# Fitting a helical minibinder to an Fe-S cluster assembly protein

The surface this binder covers combines a stretch of loop near the target's N-terminus, a helical patch of aromatic and aliphatic side chains, and neighboring strands that carry lysines. The target is an Fe-S cluster assembly protein from Enterobacterales, and the minibinder has 80 residues arranged in three helices. All structures and binding outcomes here come from a prediction model; none has been measured in an experiment.

Target sequence: MKNDITKNIHYISTKHVSWNGLTLTDAAAQQILHLKNKDPNILGLKVTIKKSGCAGFTYLMDKVISLDDNILMYEHNGAKLFVPLYAMPFIDGTELDYVREGLNHMFKFNNPQAQHSCGCGESFSI

Starting binder: SGARERRFRRITPAFQRDLRVLMSRGLRRMMAEIEASLSDGAIMRRLRRLQERVSRRLMRKYFGGDAEEFKAHLRFQDAQ

Structure prediction before any mutation:
Amino acid sequence: MKNDITKNIHYISTKHVSWNGLTLTDAAAQQILHLKNKDPNILGLKVTIKKSGCAGFTYLMDKVISLDDNILMYEHNGAKLFVPLYAMPFIDGTELDYVREGLNHMFKFNNPQAQHSCGCGESFSI
Amino acid sequence: SGARERRFRRITPAFQRDLRVLMSRGLRRMMAEIEASLSDGAIMRRLRRLQERVSRRLMRKYFGGDAEEFKAHLRFQDAQ
Repeated sequence: MKNDITKNIHYISTKHVSWNGLTLTDAAAQQILHLKNKDPNILGLKVTIKKSGCAGFTYLMDKVISLDDNILMYEHNGAKLFVPLYAMPFIDGTELDYVREGLNHMFKFNNPQAQHSCGCGESFSI
Repeated sequence: SGARERRFRRITPAFQRDLRVLMSRGLRRMMAEIEASLSDGAIMRRLRRLQERVSRRLMRKYFGGDAEEFKAHLRFQDAQ
């Protein structure tokens, strides 16, 4: 039946794939640390993707309390950003920023792989 | 051991490039085919199958299908 637990890691695991990685601006790092300060159970933020109705992908962010397998971690100034392996081909190289847009502050994804002419504005394609 | 390690150092750049290309292509295809409502468990099973297929392909290309040499090379990379 199934082999021992974790035996698939004797082939290829997350640490064997060489990605460029994601980066955080100082502003994004400060916001992540702010969230962690307000809720110490938070380890950091996770970025992933989902398919969009407008023929692309949308970024999803969530707070991380505990770690799963096949997740990568990037760190700046103590702030931690987690990315599941399956998202990496789409978002590798992204700089995460935290910016003011109008009256609100929000995380912004500067993804060099993303096409600039996205129809809905919240989606990207590569 | 010295000759083996020299060989591993020589092939590692190409191996890592191929691994990144194959995983990126496979993951893009996998994610394009997945319905938005698919469970985390189902996604992870598909990921594991992709990792196995890529592993077998690289094992054949670089080590003639020799699983022990393939695993030794992975351990060599882990130690760097």

At the start, the binder's Leu27, Arg28 and Met31 in helix 1, with Ile43 and Leu47 in helix 2, cover the helical patch of target Leu85, Tyr86, Pro89 and Phe90. All three helices reach the N-terminal loop, around target Ile12 and His16.

Each candidate is made from the reference, the best design so far, and compared with it. Target residues are labelled as such, and all others belong to the binder.

## Around the target's helical patch

What happens on changing Ile34 to Met, Leu47 to Ile and Ser55 to Ala?

Result: The candidate is a poorer predicted binder. In the reference, loop residue Ile34 grazes target Lys51, while on helix 2, Leu47 rests against target Asn70 and Leu85 and Ser55 hydrogen-bonds to the backbone of target Ile12. The candidate cannot be placed reliably on the target, so its contacts are unknown and no single change can be blamed.

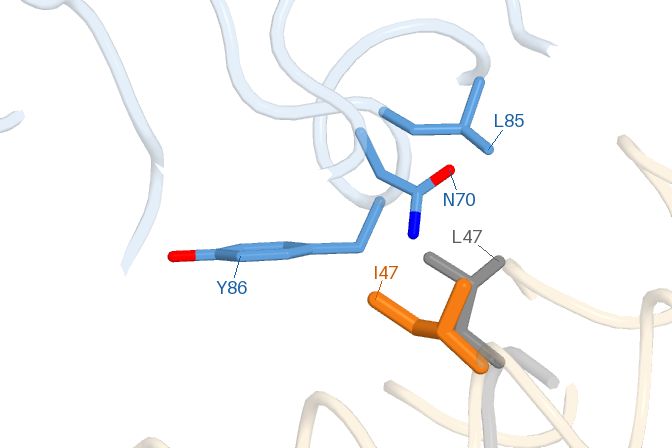
Leu47 to Ile beside target Asn70, Leu85 and Tyr86, with the old side chain gray, the new one orange and target residues blue. In every panel, a dashed line is a polar contact in that particular model; the text goes by what most predictions agree on, which may be fewer bonds.

How does the binder fare with Leu27 to Met, Arg28 to Tyr and Leu47 to Asn?

Result: This combination is computed to be unfavorable. All three original residues touch the helical patch, and Arg28 hydrogen-bonds to the backbone of target Pro89. Disturbing them together may loosen that cluster, but the modelled arrangement is too uncertain to say how.

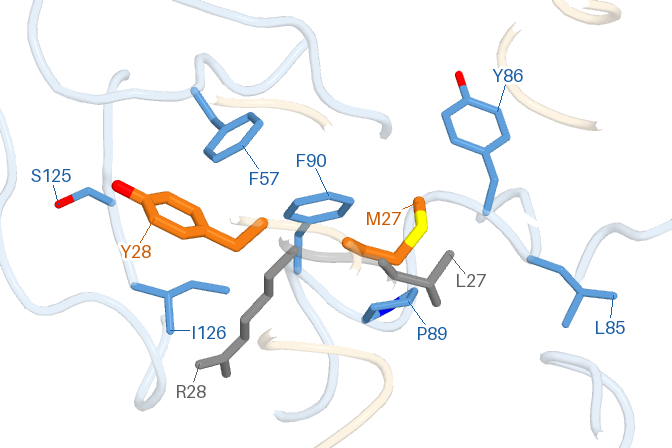
Arg28 to Tyr and Leu27 to Met, near target Leu85, Tyr86, Pro89 and Phe90.

What does Leu27 to Ile do by itself?

Result: It gives a far better predicted binder, which becomes the reference. Both isomers contact target Leu85, Tyr86 and Pro89, so the gain may come from shape, as isoleucine branches closer to the backbone. On helix 2, Asp40 also gains a hydrogen bond to target Tyr86, though it now lies near the like charge of target Asp68.

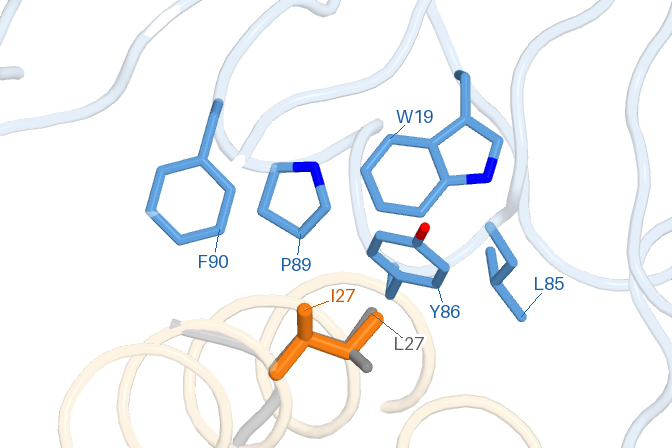
Leu27 to Ile among target Trp19, Leu85, Tyr86, Pro89 and Phe90.

## Helix 2 and the loop leading into it

Does Leu38 to Glu make a difference?

Result: Predicted binding is about the same, and the reference stands. Neither side chain at this loop position keeps a steady hold on the target, which probably explains why a charge is tolerated.

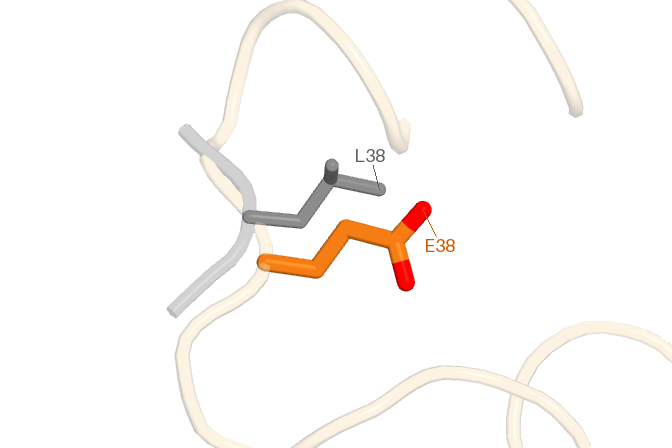
Leu38 to Glu, with no target residue close enough to draw.

What about Ile34 to Glu, Arg48 to His and Ser55 to Phe together?

Result: The set is computed to be strongly unfavorable. Position 34 keeps its backbone hydrogen bond to target Lys51, and position 48 remains a glancing contact. Phe55 reaches target Ile5 but gives up serine's hydrogen bond to the backbone of target Ile12, and the bond from Asp40 to target Tyr86 also goes. Replacing a small hydroxyl-bearing side chain with a ring is a plausible cause, though it is not tested alone.

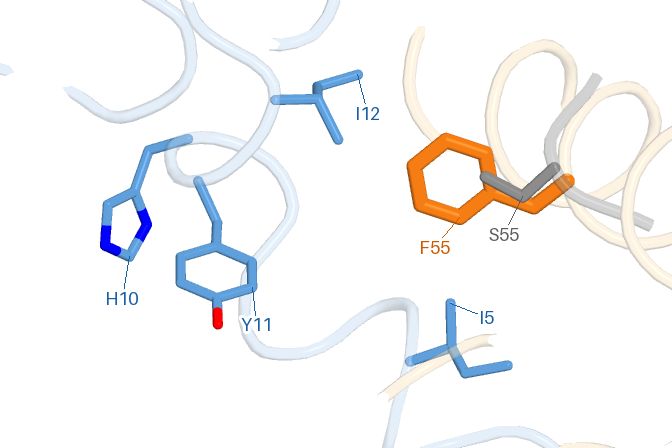
Ser55 to Phe with target Ile5, His10, Tyr11 and Ile12.

How does Ile43 to Val compare?

Result: The valine variant is a far poorer predicted binder. It still touches target Tyr86, and the only contact lost is the like-charge approach of Asp40 to target Asp68, so the contacts do not explain the drop. Isoleucine's extra carbon may fill the space against the ring more completely.

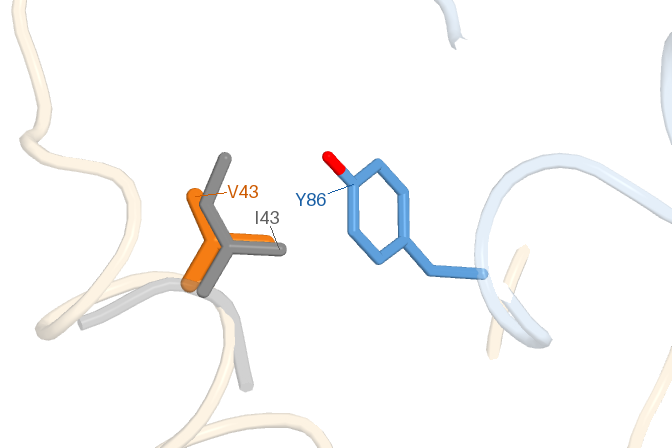
Ile43 to Val next to target Tyr86.

What follows from Asp40 to Glu?

Result: The change is computed to be favorable and is carried forward. Glu40 keeps the hydrogen bond to target Tyr86, adds packing against that residue and forms a salt bridge with target Lys46. The extra methylene seems to carry the negative charge away from target Asp68 and toward a positive partner.

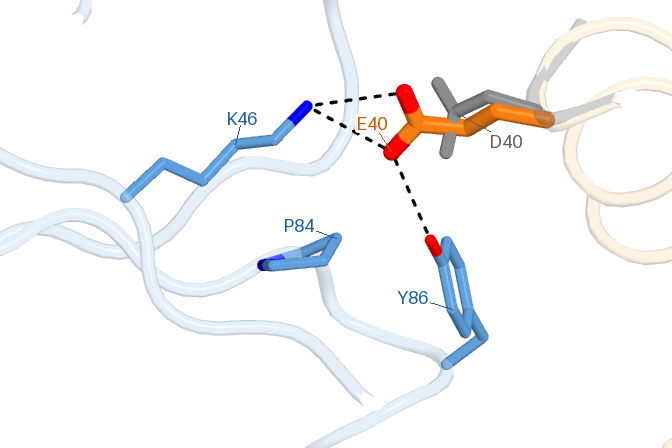
Asp40 to Glu with target Lys46, Pro84 and Tyr86.

And Leu47 to Tyr, further along the same helix?

Result: This is a much poorer predicted binder. Tyr47 retains leucine's contacts with target Asn70 and Leu85 and adds target Tyr86. However, Ile27 loses target Leu85, and Glu40 loses both its hydrogen bond and its packing with target Tyr86. The larger ring appears to make room at its neighbors' expense.

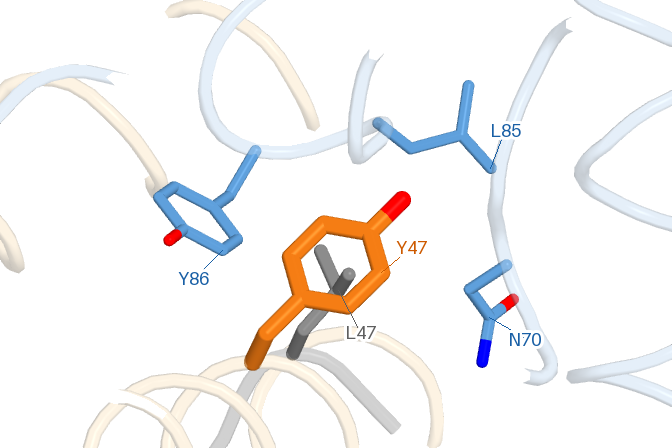
Leu47 to Tyr beside target Asn70, Leu85 and Tyr86.

## Along the target's N-terminal loop

What comes of combining Leu19 to Ala, Glu35 to Pro and Leu38 to Glu?

Result: The candidate is a better predicted binder, and all three changes enter the reference. On helix 1, Leu19 touches target Ile12, His16 and Val17, whereas Ala19 reaches only the valine. Nearby Gln16 gains packing on target His16 and backbone hydrogen bonding with target Ser18, although Arg20 loses its salt bridge to target Asp92. In the binder's loop, Pro35 brushes target Lys51 and Glu38 has no lasting contact.

A smaller residue at 19 may let the backbones approach, or proline may stiffen the binder's loop. Neither is tested separately, so the credit goes to the set.

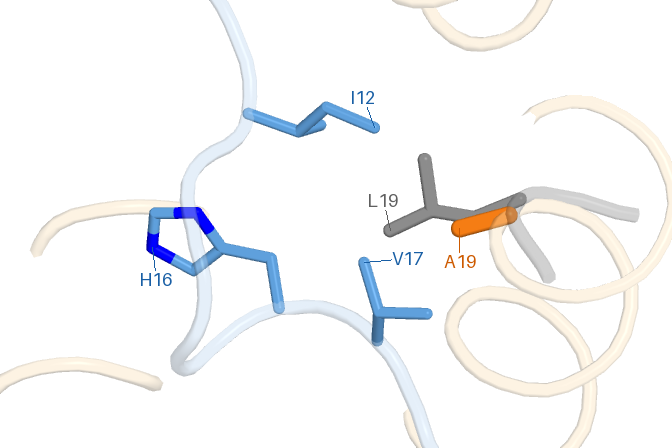
Leu19 to Ala with target Ile12, His16 and Val17.

Does Gln77 to Met matter?

Result: The prediction hardly moves, so Gln77 stays. Both side chains lie against target His16 from helix 3, suggesting that this contact does not depend on the amide.

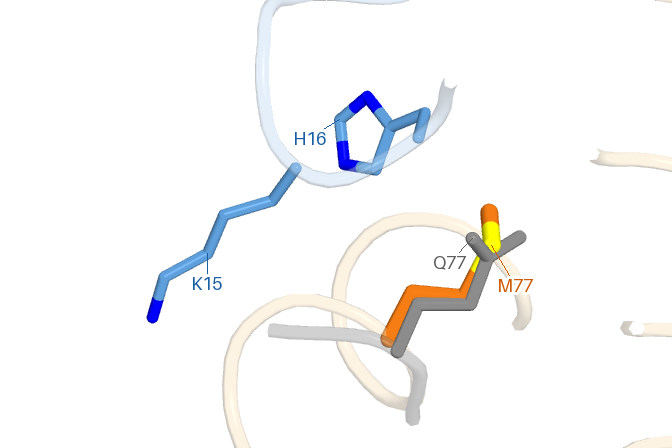
Gln77 to Met near target Lys15 and His16.

What is the effect of Gln16 to Thr?

Result: It is computed to be roughly neutral and is not kept. Threonine preserves the packing on target His16, Val17 and Ser18, along with the hydrogen bonds to that serine. Those bonds use the binder's backbone, which is probably why the side chain can vary.

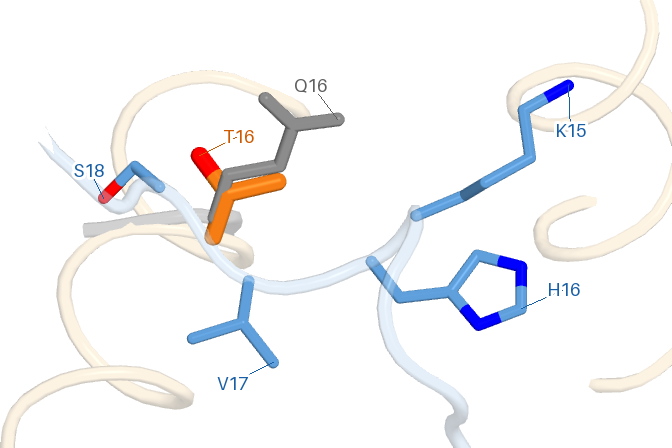
Gln16 to Thr alongside target Lys15, His16, Val17 and Ser18.

How does the interface respond to Leu58 to Asn?

Result: Predicted binding stays level, and the reference is retained. Asparagine still meets target Ile12 from helix 2. Ala19 and Ser55 gain contact with that isoleucine while Met23 loses it, so small shifts may be offsetting one another.

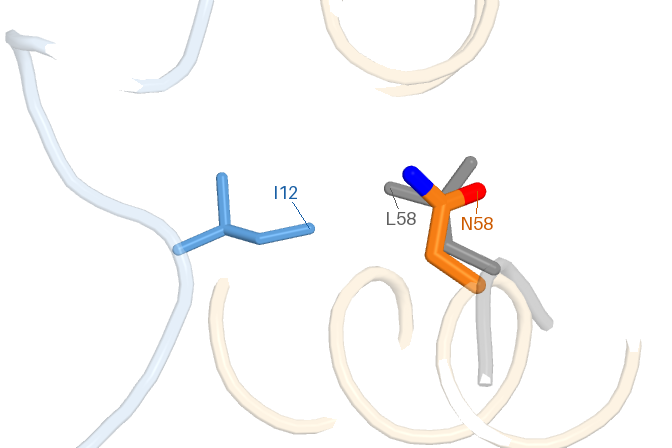
Leu58 to Asn beside target Ile12.

What about Ala79 to Lys?

Result: The two designs are computed to bind about equally, and Ala79 remains. At this end of helix 3, neither residue makes a persistent target contact, leaving the added charge without an evident partner.

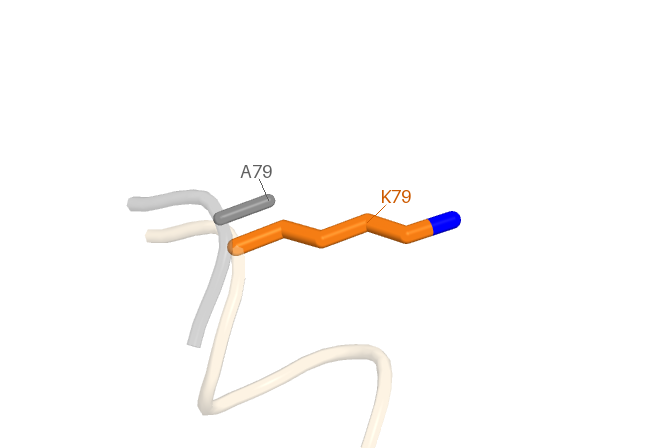
Ala79 to Lys, with no target residue within drawing range.

## Across the helical patch and its flanks

What happens with Ile27 to Trp?

Result: Tryptophan is computed to be highly unfavorable. It gains a hydrogen bond to the backbone of target Tyr86 and reaches target Phe90, but leaves target Leu85. Arg28 stops packing against target Pro89, and Glu40 loses its salt bridge to target Lys46 and its hydrogen bond to target Tyr86. As with Tyr47, added bulk seems to disrupt more than it contributes.

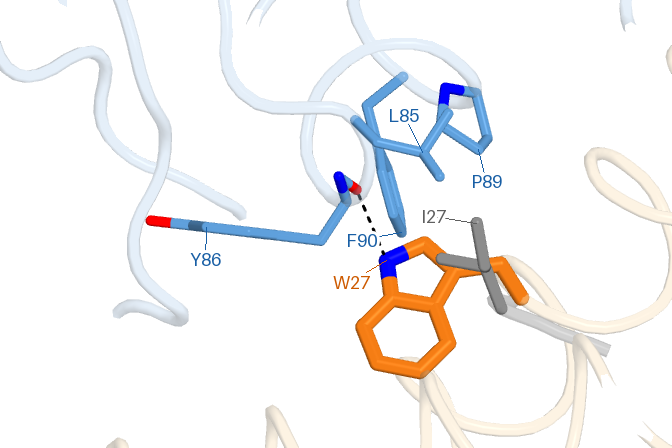
Ile27 to Trp among target Leu85, Tyr86, Pro89 and Phe90.

Does Leu74 to Ile alter the picture?

Result: Predicted binding is essentially unchanged, so Leu74 stays. From helix 3, leucine spans target His10, Tyr11 and His16, while isoleucine keeps only the last. The wider reach is apparently dispensable.

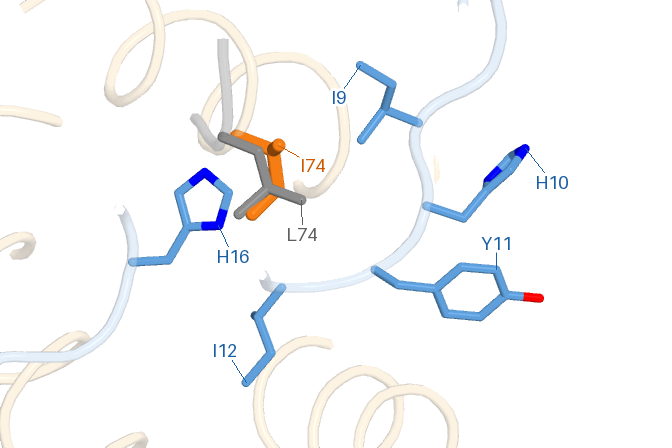
Leu74 to Ile with target His10, Tyr11, Ile12 and His16.

How do Ile27 to Trp, Arg28 to Val and Lys71 to Thr behave together?

Result: They make a far poorer predicted binder. Trp27 takes up the same contacts as it does alone, and Glu40 again loses its polar links. Val28 touches target Phe90 and Ile126 but lacks arginine's hydrogen bonds to target Pro89 and Gln113. On helix 3, Thr71 keeps the contact with target His10. Tryptophan could account for the drop, leaving the cost of the other changes unknown.

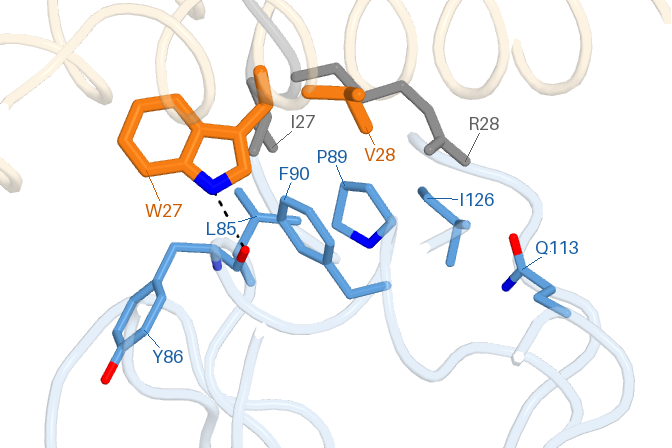
Ile27 to Trp and Arg28 to Val, near target Tyr86, Pro89, Phe90, Gln113 and Ile126.

What does Ala36 to Gln do?

Result: The change is computed to be about neutral and is left out. Alanine in this loop skims target Lys50 and Lys51, and glutamine settles against the latter. Contact with a flexible lysine may simply be worth little.

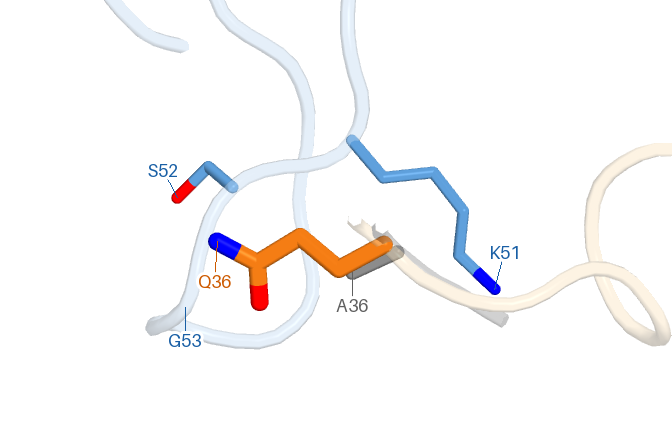
Ala36 to Gln beside target Lys51, Ser52 and Gly53.

What is the outcome of Ala32 to Lys, Arg48 to Trp and Leu74 to Phe?

Result: Together they are computed to be strongly unfavorable. Lys32 on helix 1 makes a backbone hydrogen bond to target Lys51, Trp48 keeps arginine's contact with target Tyr11, and Phe74 trades target Tyr11 for target Ile12. Meanwhile, Gln16 loses its packing on target His16 and its backbone bonds to target Ser18. The larger side chains may shift the binder along the target's loop, but their separate roles are unresolved.

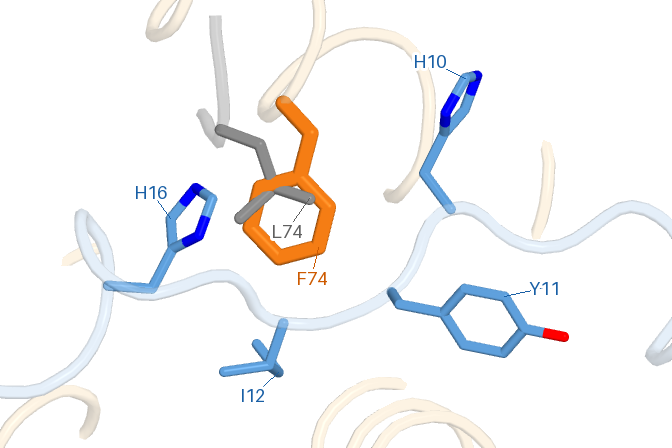
Leu74 to Phe with target His10, Tyr11, Ile12 and His16.

## The whole interface

The best design carries Leu19 to Ala, Leu27 to Ile, Glu35 to Pro, Leu38 to Glu and Asp40 to Glu. It is a far better predicted binder than the start, and its interface is modelled with confidence.

Final binder: SGARERRFRRITPAFQRDARVLMSRGIRRMMAEIPASESEGAIMRRLRRLQERVSRRLMRKYFGGDAEEFKAHLRFQDAQ

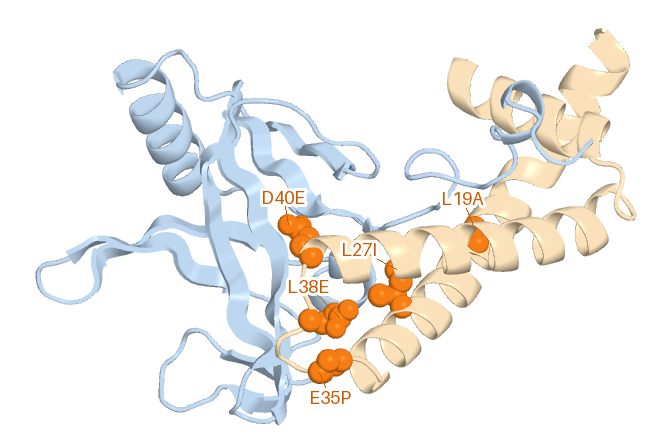
The final complex, with the target pale blue, the binder pale orange and the side chains that differ from the start as orange spheres.

At the helical patch around target Leu85 and Tyr86, the predictions favor closely fitted aliphatic side chains: isoleucine at binder positions 27 and 43, and leucine at 47. Beside them they favor Glu40, an acid long enough to reach target Lys46 while bonding to target Tyr86. The best design also keeps Arg28, with its hydrogen bonds to target Pro89 and Gln113, although that position is never varied alone.

Along the target's N-terminal loop, the favored design relies on hydrogen bonds to the backbone, from Gln16 and Arg20 to target Ser18 and from Gln51 and Ser55 to target Ile12. Small residues at 19 and 55 appear to suit this arrangement, on the evidence of combined changes only. Positions 16, 36, 38, 58, 74, 77 and 79 each tolerate the single change tried.

The predictions argue against large aromatic rings at 27 or 47, against shortening Ile43, and against combinations that break the backbone bonds to the target's loop. On this surface, a new contact needs to be weighed against what its neighbors lose.